Editing an antibody Fv against a Yersinia lysozyme inhibitor

A tryptophan on a beta strand was the landmark of the site, which it shared with a phenylalanine, several charged residues and a loop of small side chains. The target was the membrane-bound lysozyme inhibitor of C-type lysozyme from Yersinia enterocolitica serotype O:8 / biotype 1B. Every structure and outcome described here was computed, and none was confirmed by experiment.

Target sequence: CSLVQPKNETLHYQCGGTKLTVMQDNKQDKVSLVLDGKQLTLPQVRAASGAKYSDNHYTFWSKGNTAFVERDEKVIINDCRLLTTPNDSILQGEDR

Starting antibody Fv: VH: EVTLKESGPALVKPTQTLTLTCTFSGFSLTNPRDDVGWIRQPPGKALEWLANIDHNDEKDYNPSLKNRLTISKDTSKNQVVLTMTNMDPVDTATYYCARILKQTIRVWGQGTMVTVSS VL: DIQMTQSPSSLSASVGDRVTITCLASEDLYNEVAWYQQKPGKAPKLLIYAADRLESGVPSRFSGSGSGTDYTLTISSLQPEDFATYYCQQHAYLPFTFGGGTKVEIK

This is the structural model for those sequences.
């Protein structure tokens, strides 16, 4: 129905010392993110565990509150943890 | 060269807890694409997947055995440990640990036979 | 759980024969199927993953095909060293599940 707005969830990850913002579109089963100065749109593909999105060049793969990114079968962003509030990066620093 | 080796008791009595250790080399559980998992095979029967653990300590268990299984790791020793409670003669099997790469079982250990008998 | 129905359960064939083994799944697997060879007393060995991708070091006489719920392992020219039991396995859903196996005997 056209009355239902697209369900875009913005996911904010802390990946070591950097942040990754992922726009999740659950109606179209895609994610969008900016990598290497490019906006990427990655369709969901089947995975037994977690949620995997790939265009055969880039892969975004999340499991629970963690995620990573591959480019050409090489992990390029690792140790991503989902931020649950605007101040989650402060709390993660205190846990160190 | 990737290798995995299972160790633990060959004989366990019914109701006892089985603890198996997988020691592996040729990779470390530091890559998000790698899991270490356990699969068993009763003599002359089909394979059954038991559990996986990844570098982030995320775990998956076969739901049919979930209440009996615990998987853990010691990344510094390249070890993964499986514990299975309340053993029964039907649990007699060869137990394998394996490297699972991107959810595909790529390399199997040699296996260890565990017999559950009085 | 995904049921994997593998057939035949056993077969006998001559060296040089083309052998096919089939696996039927209870749901669409999206090509997330692997095939293993297991020789007596040994651990399984991966042959094919993602339905049709040959694992490194596996002879090219092995091939995989299929889609949806129907998957096939083919040995194009059976060799004496191919005596073994073969298993399909789905890696699309947890728990991972295996077919019942096909024992291949050389006449």
């Amino acid at each position: 129905c056209s009355l239902v707005q697209p369900k875009n969830e913005t996911l904010h990850y802390q990946c070591g010392g950097t942040k990754l913002t992922v726009m999740q579109d659950n109606k179209q089963d895609k994610v969008s993110l900016v990598l290497d100065g490019k906006q990427l749109t990655l369709p969901q593909v089947r995975a037994a565990s977690g949620a995997k999105y790939s265009d055969n060049h880039y892969t975004f793969w999340s499991k629970g509150n963690t995620a990573f990114v591959e480019r050409d079968e090489k992990v390029i962003i690792n140790d991503c943890r989902l931020l649950t509030t605007p101040n989650d990066s402060i709390l993660q620093g205190e846990d160190r | 060269e990737v290798t995995l080796k299972e160790s633990g008791p060959a004989l366990v009595k019914p109701t006892q807890t089985l603890t198996l250790t997988c020691t592996f080399s040729g990779f470390s559980l530091t890559n998000p694409r790698d899991d270490v998992g356990w699969i068993r095979q009763p003599p002359g029967k089909a394979l059954e997947w038991l559990a996986n653990i990844d570098h982030n300590d995320e775990k998956d268990y076969n739901p049919s055995l979930k209440n009996r299984l615990t998987i853990s790791k010691d990344t510094s020793k390249n070890q993964v440990v499986l514990t299975m409670t309340n053993m029964d003669p039907v649990d007699t099997a060869t137990y394998y640990c394996a490297r699972i790469l991107k959810q595909t079982i790529r390399v199997w250990g040699q296996g260890t036979m565990v017999t559950v008998s009085s | 759980d995904i049921q994997m129905t593998q057939s035949p359960s056993s077969l006998s064939a001559s060296v040089g024969d083309r052998v096919t083994i089939t696996c039927l799944a209870s749901e669409d697997l999206y090509n997330e199927v692997a095939w293993y060879q297991q020789k007596p007393g040994k651990a399984p060995k991966l042959l094919i993953y993602a339905a049709d991708r040959l694992e490194s070091g596996v002879p090219s006489r092995f091939s995989g095909s299929g889609s949806g719920t129907d998957y096939t392992l083919t040995i194009s020219s059976l060799q004496p060293e191919d005596f073994a039991t073969y298993y399909c396995q789905q890696h699309a859903y947890l728990p991972f599940t295996f077919g019942g196996g096909t024992k291949v005997e050389i006449k």

Numbering ran sequentially along each chain and followed no antibody scheme. In the starting model, heavy-chain P32 and R33 of CDR-H1 covered target F68 and V75, while heavy-chain Q103 of CDR-H3 lay against the target tryptophan, W61. Heavy-chain D35 and D54 paired with target K63, and the light chain met target R46 and A48. Each mutant was made from the running best and compared with it.

The first mutant was heavy-chain P32M, and the predicted verdict was a greatly impaired binder. The proline had nestled against target F68, V75 and N78, whereas the methionine version could not be docked reliably. Proline restricts the backbone while offering a compact nonpolar surface, and a long, flexible side chain probably replaced neither function.

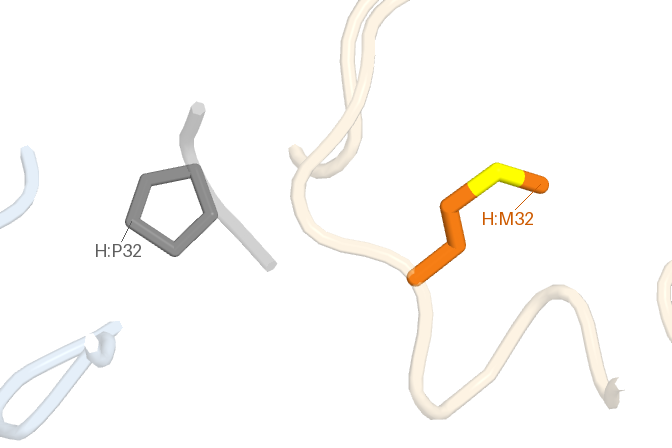
Heavy-chain P32M is shown with the old binder laid onto the new pose, the old side chain gray and the new one orange; target residues, blue in close-ups, are too distant to appear. These views use one predicted model apiece and draw its polar contacts as dashes; the description keeps to bonds found in a majority of the models.

The heavy-chain Q103R mutant was predicted to underperform the running best by a wide margin. Glutamine had hydrogen-bonded to the backbone of target A48 and S49 and rested against W61. With arginine, no dependable complex emerged. Its length, or its positive charge near target K63, may have been responsible.

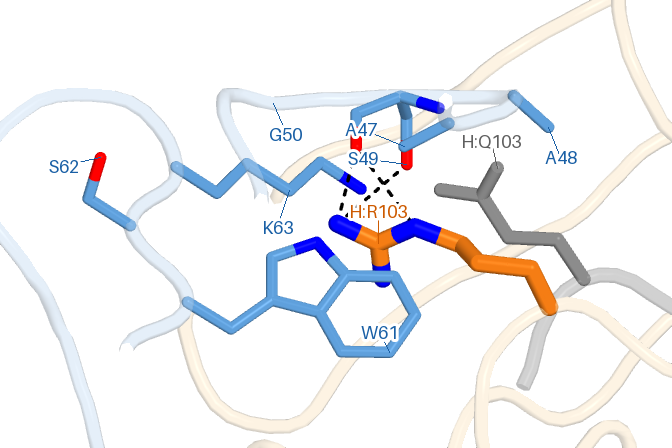
Heavy-chain Q103R is shown with target A48, S49, W61 and K63.

With heavy-chain K102G, predicted binding was slightly tighter than in the running best, and the edit was carried forward. Lysine had formed salt bridges with target E70 and E73, while glycine only grazed target W61. Light-chain R53 now paired with target E73, which may have offset the loss. A side chain that makes salt bridges can still be dispensable.

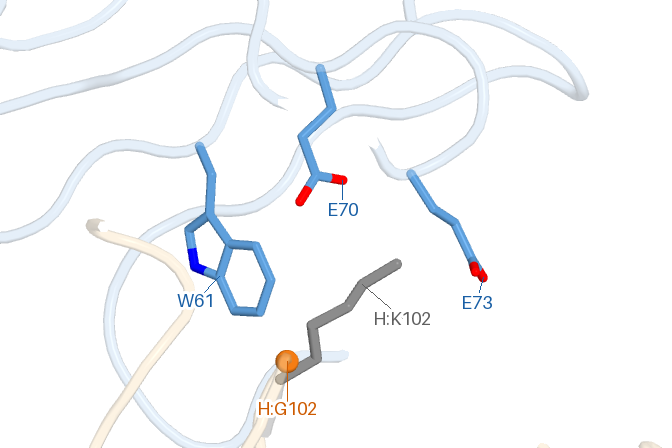
Heavy-chain K102G is shown with target W61, E70 and E73.

Under heavy-chain R33E, predicted affinity fell sharply. Arginine had lain across target F68, V75 and E70, forming a salt bridge with the last, and the mutant had no trustworthy placement. Reversing the charge plausibly set one carboxylate against another beside a hydrophobic patch.

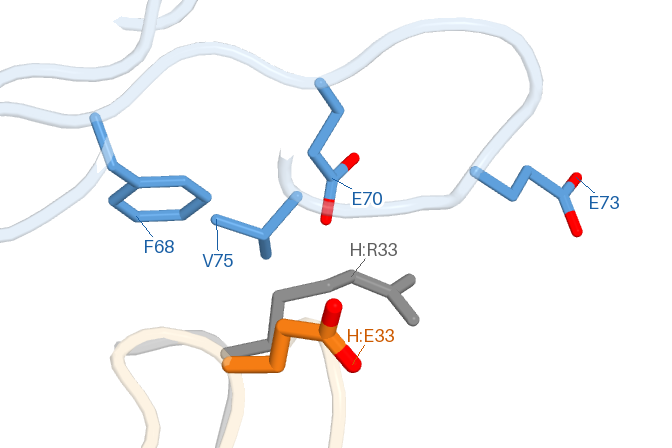
Heavy-chain R33E is shown with target F68, E70, E73 and V75.

For heavy-chain N56S, in CDR-H2, the computed verdict was an impaired binder. Asparagine had hydrogen-bonded to target T66, but serine, perhaps too short, kept no lasting contact. Heavy-chain P32 also lost touch with target V75. New contacts to target E73 from heavy-chain R106 and light-chain Y49 apparently did not compensate.

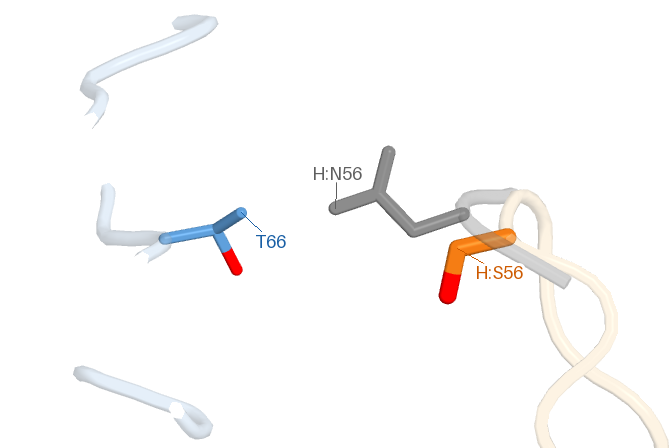
Heavy-chain N56S is shown with target T66.

The mutant combining heavy-chain R33A, L101E and Q103D outperformed the running best in predicted binding, and all three edits were kept. Alanine at 33 gave up target E70 but stayed against F68 and V75. Position 101 had no persistent contact before or after. Aspartate at 103 preserved most of glutamine's role, touching target A48 and W61 and hydrogen-bonding to S49 and the A48 backbone, a task that suits a small carboxylate. Heavy-chain P32 traded target V75 for T66 and A67, and heavy-chain N31 reached target N78. Smaller side chains may have let the loops settle closer, but no single edit could be credited.

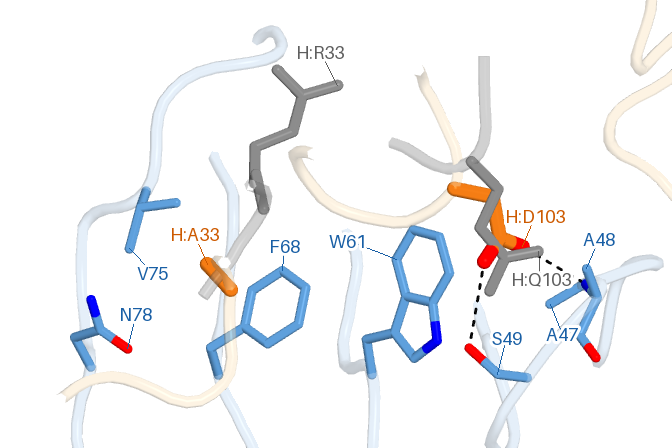
Heavy-chain Q103D and R33A are shown with target A48, S49, W61, F68, V75 and N78.

With light-chain L29D, binding was expected to be about on par with the running best, which was retained. Neither residue at this CDR-L1 position engaged the target steadily, which probably explained why so large a chemical change mattered so little.

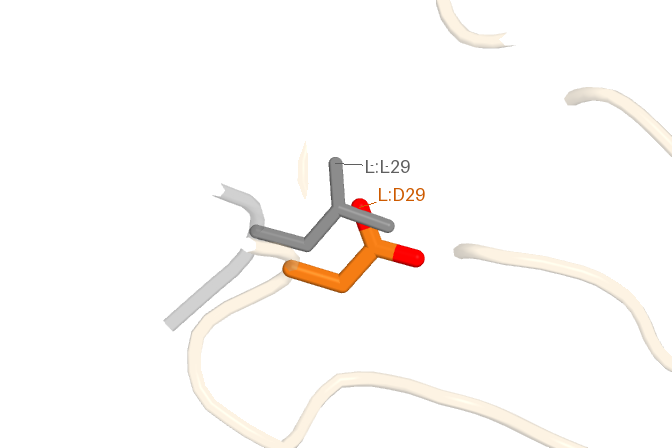
Light-chain L29D is shown with no target residue near enough to draw.

Under heavy-chain D60H, modelled affinity rose, and this mutant became the running best. The CDR-H2 aspartate had hydrogen-bonded to target S49 in the starting design, but that bond was already gone, and histidine made no stable contact either. The contacts did not explain the gain.

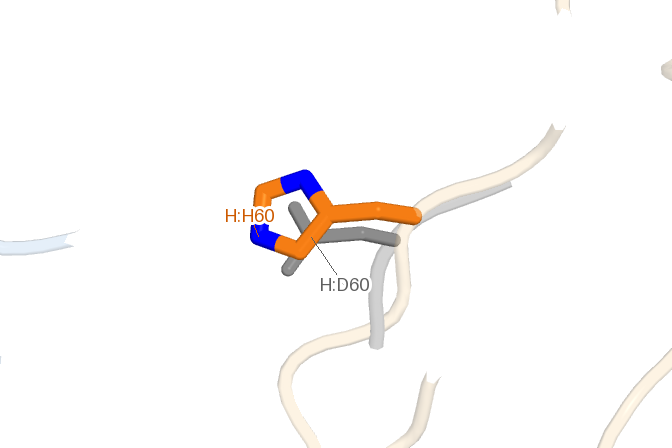
Heavy-chain D60H is shown with no target residue within drawing range.

Heavy-chain A33V was predicted to give a roughly equivalent binder and was not adopted. Valine covered target F68 and V75 as alanine had, but lacked the backbone hydrogen bond that alanine by then made to target N78. Heavy-chain N31, P32 and D34 also let go of that asparagine, while P32 gained target D79. The added nonpolar surface may have balanced those losses.

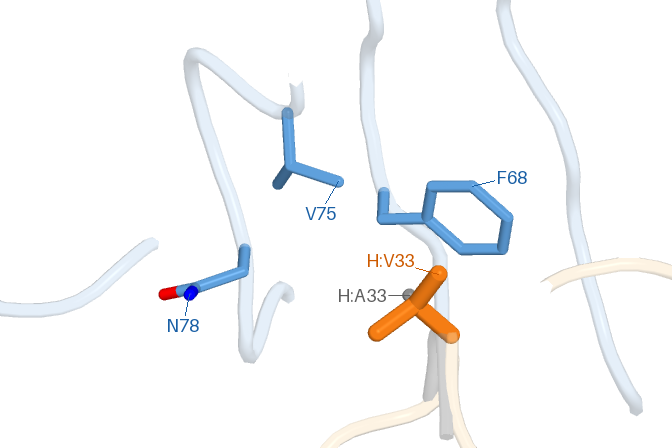
Heavy-chain A33V is shown with target F68, V75 and N78.

The heavy-chain D34S mutant fell far short of the running best in computed binding. Aspartate had hydrogen-bonded to target N78, and serine found no steady partner. Heavy-chain P32 lost its backbone bond to target K63 and its contact with A67, although new contacts appeared elsewhere. The bond from D34 had also vanished in heavy-chain A33V at no evident cost, so the aspartate may have mattered for its charge or for the shape of CDR-H1.

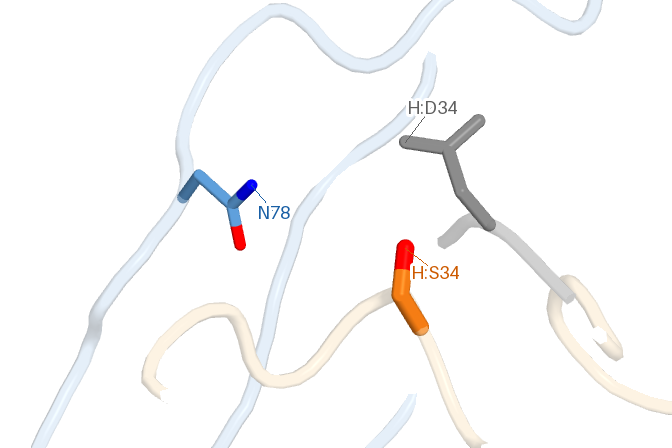
Heavy-chain D34S is shown with target N78.

With heavy-chain D103F, binding was predicted to be far looser than in the running best. Aspartate had bonded to target S49 and the A48 backbone beside W61, and the mutant yielded no reliable complex. An aromatic ring can look attractive next to a tryptophan, but phenylalanine could not supply those hydrogen bonds and was probably too bulky.

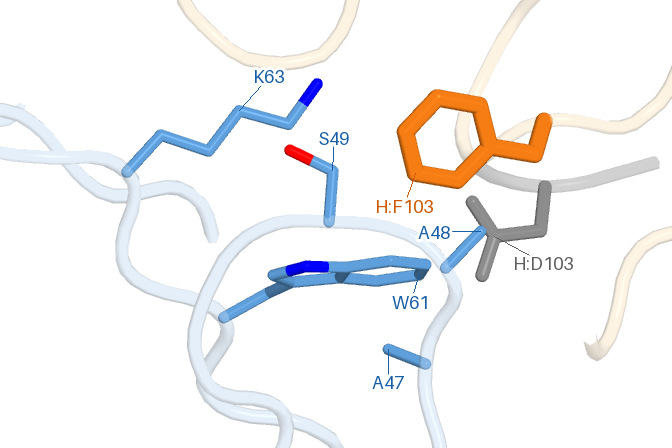
Heavy-chain D103F is shown with target A47, A48, S49, W61 and K63.

Under heavy-chain P32D, A33V and D103L together, expected affinity dropped steeply. The old residues had held both the target F68 patch and the loop at target A48, and without them the docking became uncertain. Valine at 33 had been tolerated alone, so suspicion fell on the charge at 32 and the loss of polarity at 103, though their effects could not be separated.

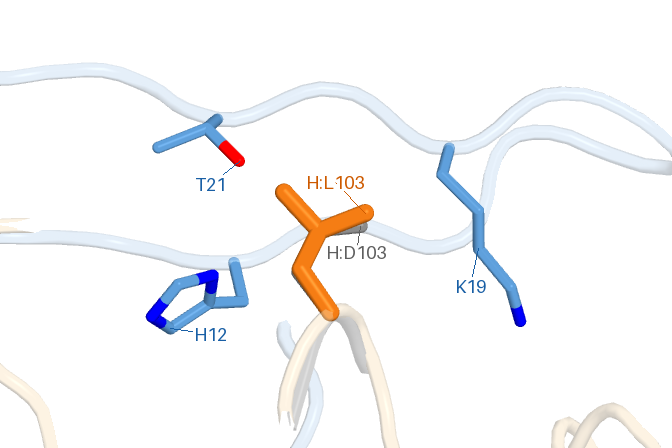
Heavy-chain D103L is shown with target H12, K19 and T21, the old binder laid onto the new pose.

For heavy-chain N31T, the modelled verdict was an essentially equivalent binder, and the running best stood. Threonine kept asparagine's contact with target N78 and added a hydrogen bond, but heavy-chain D34 lost its own bond to that residue. Among other shifts, heavy-chain E101 came near the like-charged target E70. Gains and losses seemed to cancel.

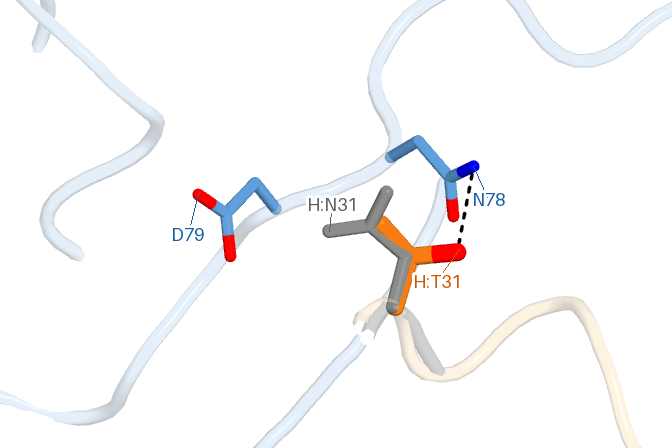
Heavy-chain N31T is shown with target N78 and D79.

The mutant carrying heavy-chain G102K with light-chain R53K and L94Y paralleled the running best in predicted binding and was set aside. The restored heavy-chain lysine lay along target W61 and F68 and paired with E70. In the light chain, lysine at 53 preserved the salt bridge to target E73, and tyrosine at 94 kept target A48 while adding a hydrogen bond to S49. CDR-H1 meanwhile lost packing against target N78 and V75, possibly offsetting the additions.

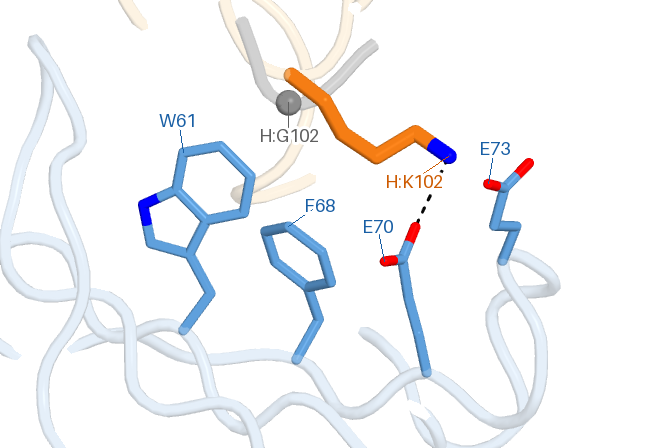
Heavy-chain G102K is shown with target W61, F68, E70 and E73.

With heavy-chain G102W, modelled binding was much looser than in the running best. Glycine had only brushed target W61, K63 and F68, whereas tryptophan pressed against these and S62. The antibody shifted on the target, and heavy-chain P32 lost its hold on target K63 and A67. Since flexible lysine had been accommodated here, the rigid bulk of the ring was the likely problem.

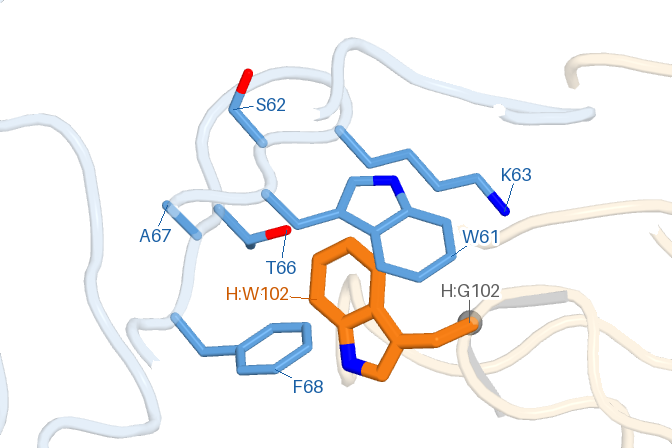
Heavy-chain G102W is shown with target W61, S62, K63 and F68, the old binder laid onto the new pose.

Under light-chain Y93D, computed affinity moved downward. The CDR-L3 tyrosine had leaned on target R46, and aspartate formed a salt bridge with it instead, as did light-chain E27. However, hydrogen bonds from light-chain A92 to target R46 and from heavy-chain D103 to target S49 disappeared, along with the salt bridge from light-chain R53 to target E73. Salt bridges compete with water, and the new ones probably repaid less than was lost.

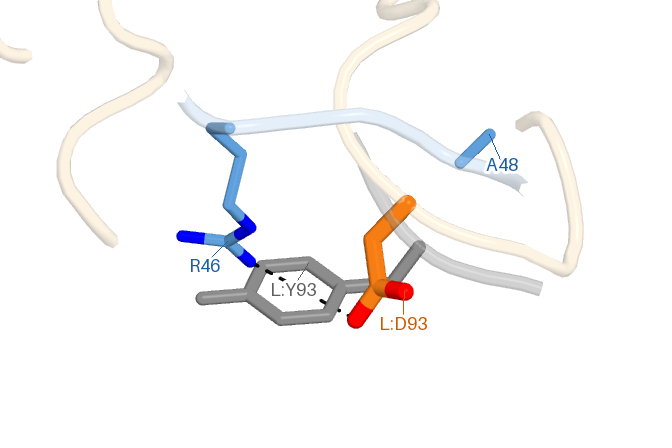
Light-chain Y93D is shown with target R46 and A48.

For light-chain L94Y alone, the predicted verdict was a slightly improved binder, and the edit was kept. Tyrosine sat against target A48 as leucine had, this time without a bond to S49. Heavy-chain N31 gained target D79 and light-chain Y49 gained target E73, while light-chain A92 lost its packing against target R46. These small changes offered no clear explanation.

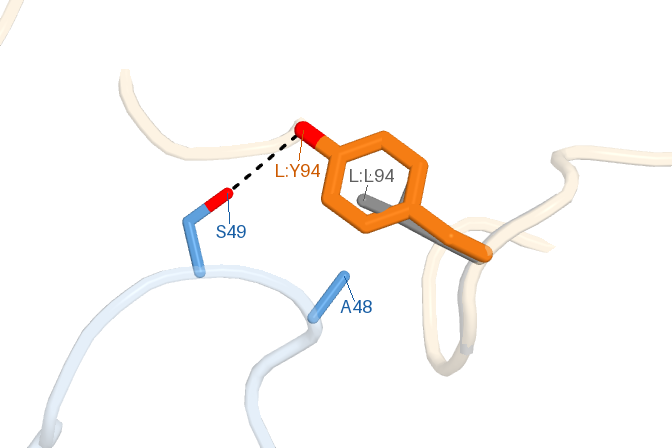
Light-chain L94Y is shown with target A48 and S49.

That mutant was the overall best. It carried heavy-chain R33A, D60H, L101E, K102G and Q103D with light-chain L94Y, had a confidently modelled interface, and was predicted to bind far better than the starting design.

Final design: VH: EVTLKESGPALVKPTQTLTLTCTFSGFSLTNPADDVGWIRQPPGKALEWLANIDHNDEKHYNPSLKNRLTISKDTSKNQVVLTMTNMDPVDTATYYCARIEGDTIRVWGQGTMVTVSS VL: DIQMTQSPSSLSASVGDRVTITCLASEDLYNEVAWYQQKPGKAPKLLIYAADRLESGVPSRFSGSGSGTDYTLTISSLQPEDFATYYCQQHAYYPFTFGGGTKVEIK

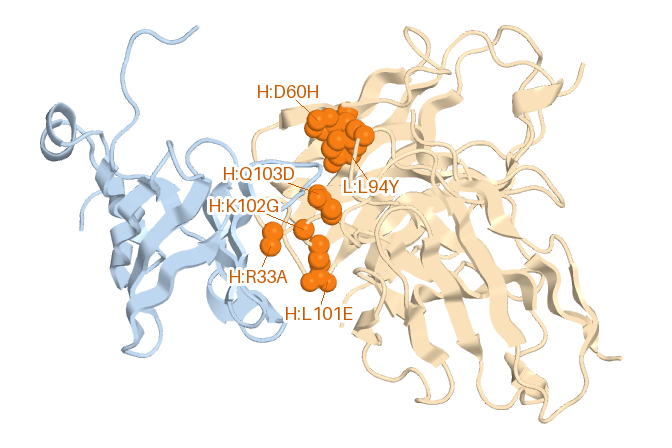
The whole final complex is shown with the target pale blue, the binder pale orange and the side chains that differ from the start as orange spheres.

Against this target, the predictions favored a compact CDR-H1 over target F68, V75 and N78. That meant proline at heavy-chain 32, a small nonpolar residue at 33 and aspartate at 34, with heavy-chain D35 paired to target K63. At heavy-chain 103 they favored a modestly sized hydrogen-bond acceptor, aspartate in the best design, facing target A48 and S49 beside W61. Glycine sufficed at heavy-chain 102, asparagine was preferred to serine at 56, and histidine helped at 60 for no visible reason. In the light chain, they favored tyrosine at 93 against target R46 and, slightly, at 94 against target A48, while a basic residue at 53 met target E73.

The changes to avoid were replacing the heavy-chain proline at 32 or aspartate at 34, placing an acid at 33, forcing rigid bulk into 102, and putting a long basic or hydrophobic side chain at 103. Trading the light-chain ring at 93 for a salt bridge was also disfavored. Overall, the predictions rewarded side chains that fitted the existing pose more reliably than ones that simply added contacts.